The target was a polyketide cyclase from Micrococcales.

Target sequence: MKYTQEIVVDVPRARFIELFDDPDNLPKWQSGLISFEPLSGEPGRPGAKSRLTFKRGKGTMEMIETITDRDLPDVFEATYDAKGVHNICRNEFHEAGSHATRWVAHNVFEFTGAMKFAGALFGKSFPKASYKYQEAFKAFAESQPKP

Starting binder: EEVDLSKMSVEEAEAYAREEFDKSEDVQKLKKESPDDADAIYKFVMLLARLVAREGGDIDLPMQYLFKANDMVSAGDYDNLRKLAKELKKKLQ

Computed backbone of the complex, before any changes:
């Protein structure tokens, strides 16, 4: 399953990256995030792995993030692994004039086992959920004081 | 183009899920080898589609059920899959 979505965030790219790349901001716009735990590698560098734990109804869901490319302010790419799910997310950040950033997110999902029905059942829901995360960051970033 | 189950009626979501289930090569193989176990997967997938349609684009609860089902199917544990389907059916009532 593959899709690309983009959003314009009304902050300059340098400010966008400052807010986006700060792990202390993650709970401020990702309301379901319980924890972000570095596991191995140099934090923020390609090869670094982290465990993300999200609230999921009565329980939790874990994902392993692996950073695969970091060329900020232009590119950030990571993989996200959970049982039966492998996601590759490549983010590109383009200046949209002097006061805005165009955030392009490229997603690839690979499913195994019973998760193969995820594409059939969750068709537009995966892109829709990915876009809601982009909207949450937009709202967060645009609500922050200007430096 | 992907289909948005959250915008379907429950009946439309079930019909869509049935068509996708019938296309699965893994399911067709299982139907020949163990038709009762294939039926367990079918019933679960149909109930999950109903949940997706009712949740209106929030995939958190449907994904929890799908992850649990993935564990059970991977282990060949179709008895627990049938129990999970009964739990899901009660939640949908």
């Amino acid at each position: 399953m593959k899709y690309t979505q983009e959003i314009v965030v009304d902050v300059p790219r340098a400010r966008f990256i400052e807010l986006f790349d700060d792990p202390d901001n993650l709970p401020k716009w990702q309301s379901g995030l319980i924890s972000f735990e570095p596991l191995s590698g140099e934090p923020g560098r390609p090869g670094a792995k982290s465990r993300l734990t999200f609230k999921r109804g009565k329980g939790t869901m874990e994902m392993i993030e692996t950073i695969t490319d970091r060329d900020l302010p232009d590119v950030f790419e990571a993989t996200y692994d959970a049982k039966g799910v492998h996601n590759i997310c490549r983010n590109e950040f383009h200046e949209a004039g002097s006061h805005a950033t165009r955030w392009v997110a490229h997603n690839v999902f690979e499913f195994t086992g019973a998760m193969k029905f995820a594409g059939a059942l969750f068709g537009k829901s995966f892109p829709k959920a990915s876009y809601k995360y982009q909207e949450a960051f937009k709202a967060f970033a645009e609500s922050q004081p200007k430096p | 183009e992907e289909v948005d189950l959250s915008k379907m009626s429950v009946e439309e979501a079930e019909a869509y899920a049935r068509e996708e289930f019938d296309k699965s090569e893994d399911v067709q193989k299982l139907k020949k080898e163990s038709p009762d176990d294939a039926d367990a997967i079918y019933k679960f997938v149909m109930l999950l589609a109903r949940l997706v349609a009712r949740e209106g684009g929030d995939i958190d609860l449907p994904m929890q059920y799908l992850f649990k089902a993935n564990d059970m199917v991977s282990a060949g544990d179709y008895d627990n899959l049938r129990k999970l389907a009964k739990e899901l059916k009660k939640k949908l009532q």

All structures and outcomes described here were predicted by computation, and none was measured.

The first design, Q64L+N70D, ranked lower than the start. In the binder's fourth helix, Q64 had hydrogen-bonded to the backbone of target R56, and N70 to that of target A114 while also touching M115. With both amides replaced, the binder could not be placed reliably, and this pair alone did not show which change was responsible.

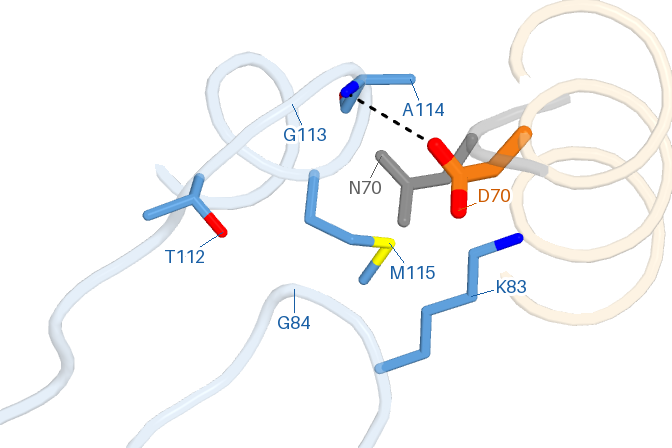
N70D is shown near target A114 and M115, with the old side chain gray, the new one orange and the target residues blue. These views use one predicted model apiece and draw its polar contacts as dashes; the text follows the consensus of the predictions, so the two can differ.

S24I left predicted affinity about where it was. Serine and isoleucine at this loop position both lay against target F117, so the added hydrophobic bulk found no new partner. The start remained the working design.

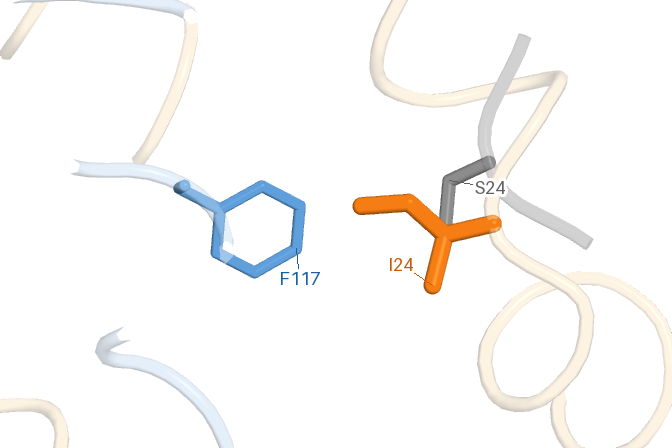
S24I is shown beside target F117.

With L5N+N70M, predicted affinity fell. The binder's loop residue L5 had rested on target L121, and asparagine made that position polar, while methionine could not reproduce the hydrogen bond from N70 to target A114. Either might have mattered, but the modelled complex was too uncertain to say.

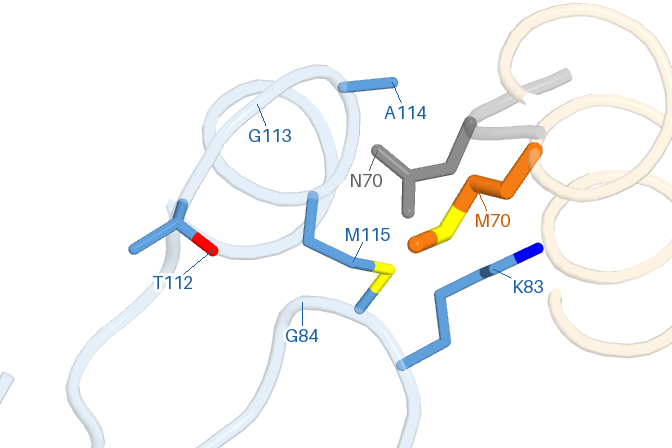
N70M is shown with target K83, A114 and M115.

N70A ranked level with the working design. Alanine gave up the hydrogen bond and packing with target A114 but still touched M115. Loss of that bond was therefore unlikely to explain the earlier declines by itself.

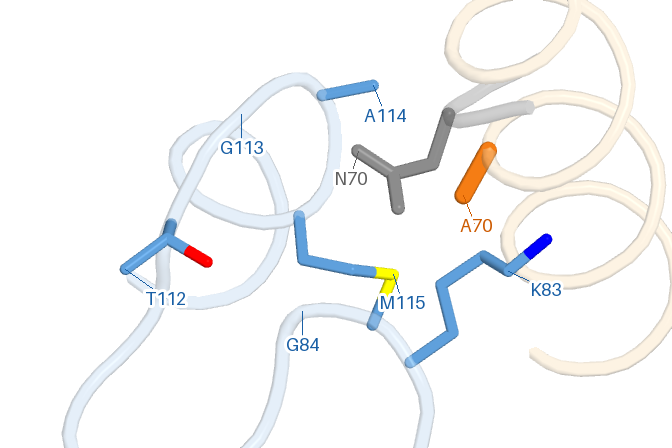
N70A is shown near target G113, A114 and M115.

L48Y+D60N was predicted to bind more weakly. L48, in the binder's third helix, had contacted target L121, and D60, in the fourth, had formed a salt bridge with target R56. Crowding by tyrosine and loss of the charge were both plausible causes, with no dependable binding geometry to distinguish them.

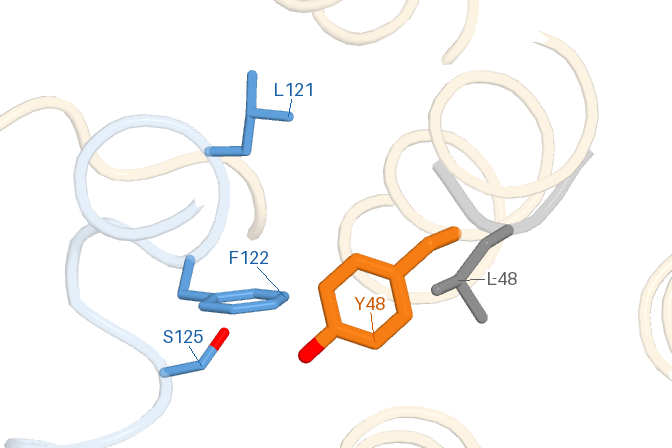
L48Y is shown with target L121, F122 and S125.

K7Y+N70W was inferior by the score. The binder's loop residue K7 had no lasting contact with the target, whereas N70 sat against target A114 and M115. That suggested too little room for tryptophan, although the changes were not separated and the binder's placement was uncertain.

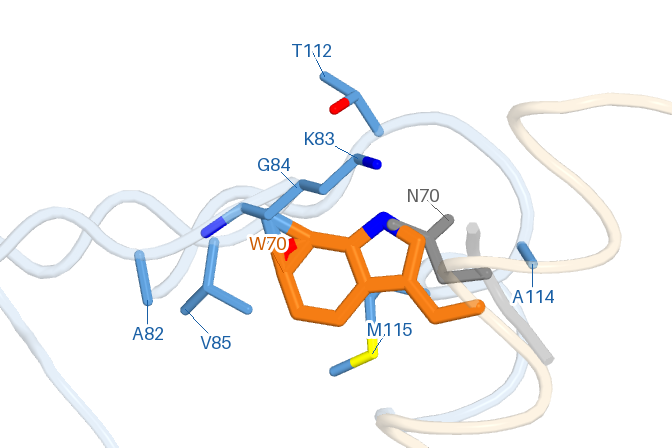
N70W is shown among target K83, V85, A114 and M115.

Predicted affinity hardly moved with L5I. Isoleucine kept leucine's hydrophobic contact with target L121, as might be expected of its isomer. Elsewhere, binder I59 reached target A129 and binder F67 reached target R56, without evident benefit.

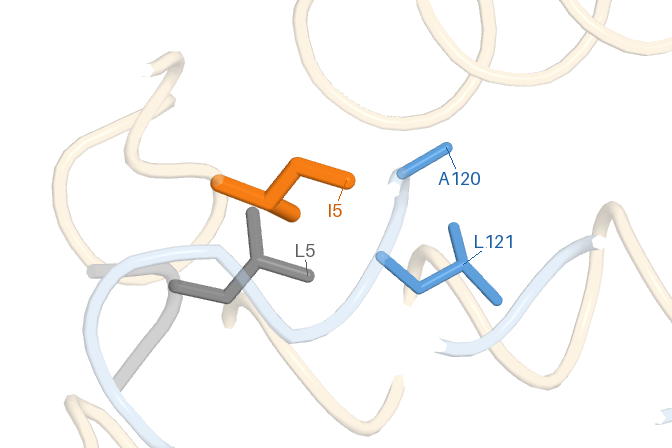
L5I is shown beside target A120 and L121.

Q64L by itself ranked about the same as the working design. Leucine lost the hydrogen bond to the backbone of target R56 but lay against that residue instead. This pointed to N70D, alone or in combination, as the liability in the first design, perhaps because a carboxylate is poorly suited to a site beside a backbone carbonyl and nonpolar side chains.

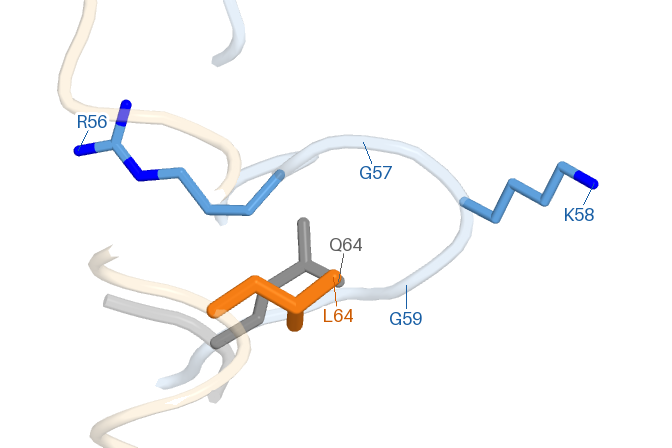
Q64L is shown with target R56, G57, K58 and G59.

I59E made no appreciable difference to predicted affinity. In the binder's fourth helix, isoleucine had touched target F122 and S125. Glutamate left F122 and added a hydrogen bond to S125, while binder L48 picked up contact with F122, so the gains and losses may have cancelled.

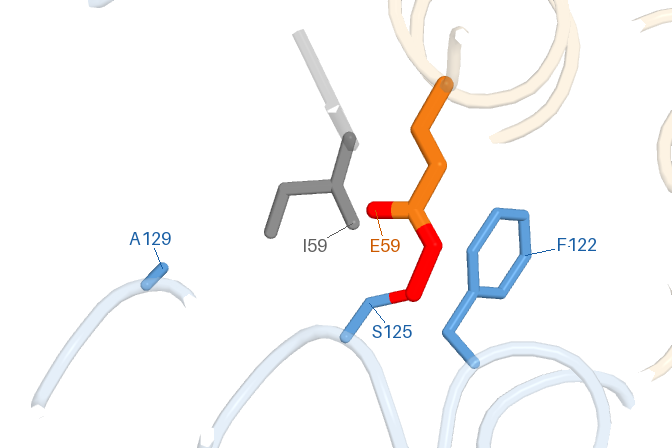
I59E is shown with target F122, S125 and A129.

I59Y was comparable to the working design by the score. Tyrosine retained the contacts with target F122 and S125, and binder L48 and F67 gained contacts with target F122 and R56, respectively. Position 59 appeared to accept aliphatic, acidic and aromatic side chains alike.

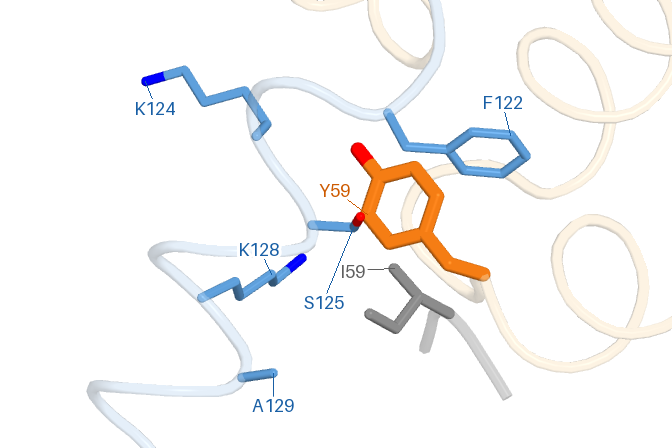
I59Y is shown near target F122, S125, K128 and A129.

I41V left the ranking essentially unchanged. This isoleucine in the binder's third helix had only grazed target F117, and the shorter valine made no persistent contact. So marginal an interaction probably contributed little.

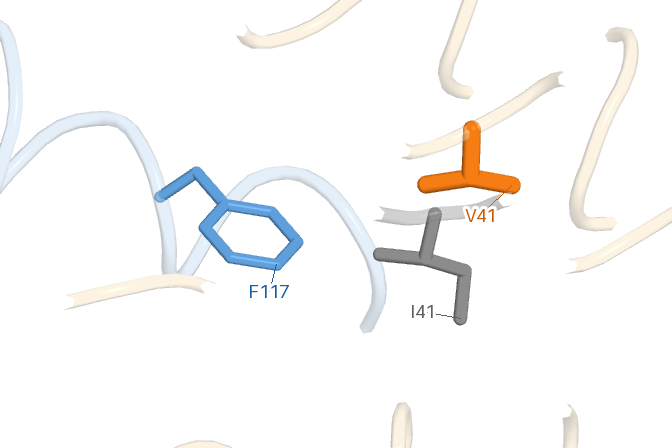
I41V is shown with target F117.

E2D+Q64L was predicted to bind about as tightly as the working design. In the binder's N-terminal loop, residue 2 shifted from target G123 to K124, while L64 had no regular partner. The hydrogen bond from binder Q64 again looked dispensable.

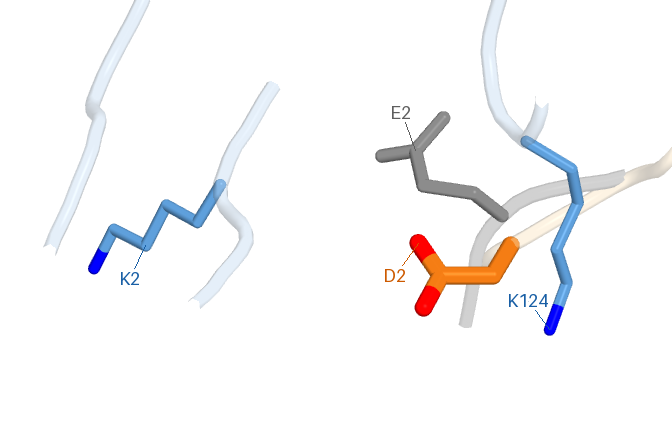
E2D is shown near target K2 and K124, with the old binder superimposed on the new pose.

With K7L, predicted affinity held steady. Neither lysine nor leucine engaged the target consistently from this loop position, which probably explained the indifference to charge. The start was still the working design.

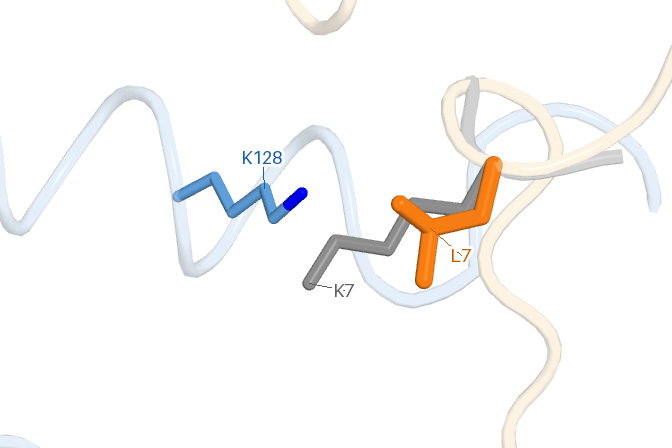
K7L is shown with target K128.

L66A ranked far higher and became the working design. From the binder's fourth helix, leucine had contacted target M115, A118 and F122, whereas alanine touched only M115. The surrounding interface adjusted: binder Y16 shifted its packing from target A120 to L121, binder A49 also reached L121, and binder I59 met target A129. The salt bridge between binder D26 and target K116 was lost. A reasonable inference was that leucine had been too bulky here, and that trimming it let the target helix settle more snugly against the binder.

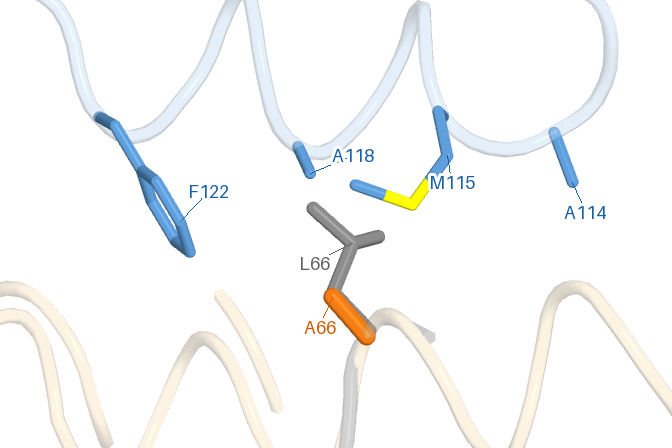
L66A is shown with target A114, M115, A118 and F122.

Adding F67Q made predicted affinity fall sharply, and the change was not kept. The phenylalanine, next along the fourth helix, had spanned target R56, M61, A82, V85 and M115, while glutamine merely brushed K83 and V85. Farther away, binder E2 lost target M1 and G123, and binder V3 lost its backbone hydrogen bond to target K124. New contacts from binder L5 and A13 did not compensate. The largely hydrophobic patch seemed to need a broad nonpolar face that an amide could not supply.

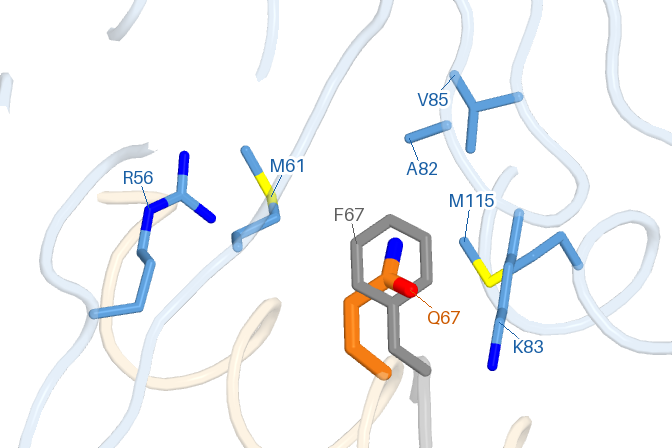
F67Q is shown among target R56, M61, A82, K83, V85 and M115.

F21V, made on the L66A design, was predicted to bind more tightly and was carried forward. Both side chains met target F117 from the binder's first helix, but with valine present, binder L48 also reached target A118. As at position 66, a smaller hydrophobic residue may have allowed closer packing nearby.

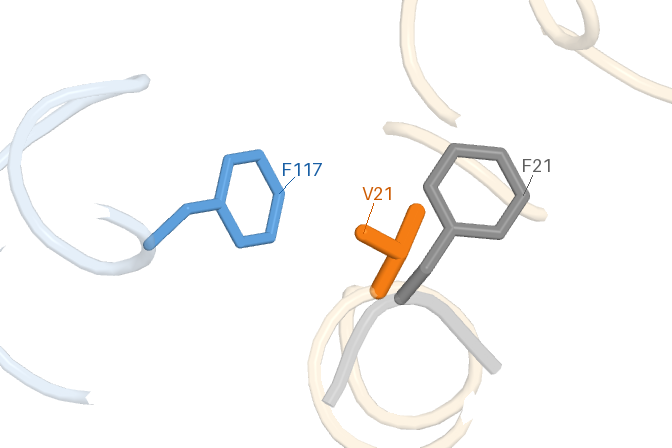
F21V is shown beside target F117.

E2P+E20Q ranked on a par with the working design and was set aside. Proline kept the contacts with target G123 and K124, and glutamine in the first helix stayed against target A120. Binder E1 gained a salt bridge to target K124. Neither of the replaced charges seemed essential, though the new bridge could have masked a cost.

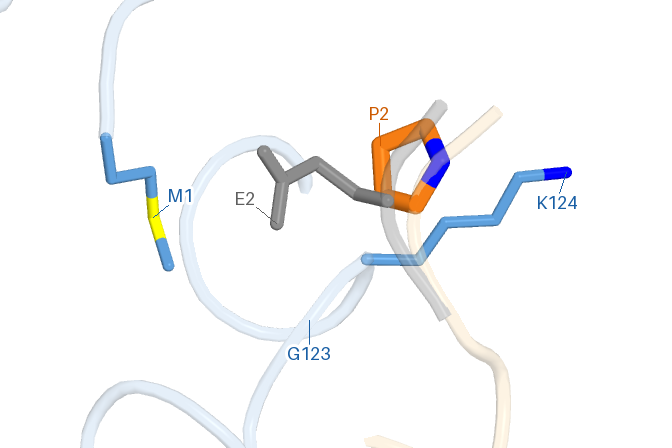
E2P is shown with target M1, G123 and K124.

Predicted affinity rose with E2L+A69L, and both changes were kept. Leucine at binder position 2 retained target G123 and K124 and added the nonpolar M1 and P127. In the fourth helix, A69 had lacked a stable target contact, whereas L69 reached target A114. Binder L48 lost its contact with target A118. Both leucines plausibly extended hydrophobic packing, but neither was tested alone, so the credit belonged to the pair.

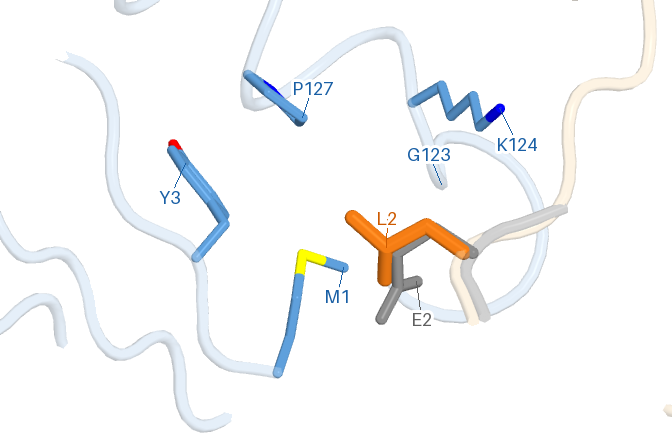
E2L is shown with target M1, Y3, G123, K124 and P127.

The best design overall was E2L+F21V+L66A+A69L, which ranked far higher than the start and had a confidently predicted interface.

Final binder: ELVDLSKMSVEEAEAYAREEVDKSEDVQKLKKESPDDADAIYKFVMLLARLVAREGGDIDLPMQYAFKLNDMVSAGDYDNLRKLAKELKKKLQ

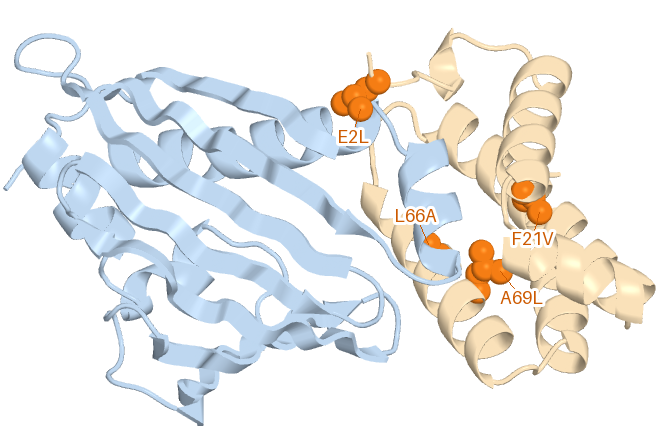
The whole final complex is shown with the target pale blue, the binder pale orange and the side chains that differ from the start as orange spheres.

The predictions favored a close hydrophobic fit around the target's helical stretch from A114 to A129. Binder V21, S24, V27 and V45 surrounded target F117; binder L5, Y16, L48, A49 and V52 met target L121; and binder V52, I59, P62 and M63 covered target F122. Polar contacts included the backbone hydrogen bond from binder V3 to target K124 and salt bridges from binder D4, D60 and D71 to target K128, R56 and K83, respectively, although their individual worth was not tested.

Within the binder, the clearest preferences were for a small side chain at 66, a compact hydrophobic one at 21 and the retained phenylalanine at 67, with leucines at 2 and 69 favored together. Positions 24, 41, 59 and 64 tolerated the single changes tried, and position 70 accepted asparagine or alanine. The predictions argued against bulk at 21 or 66 and a polar replacement at 67. Less certainly, since the evidence came from paired changes, they also disfavored an acidic or large residue at 70, and tyrosine at 48 combined with loss of the charge at 60.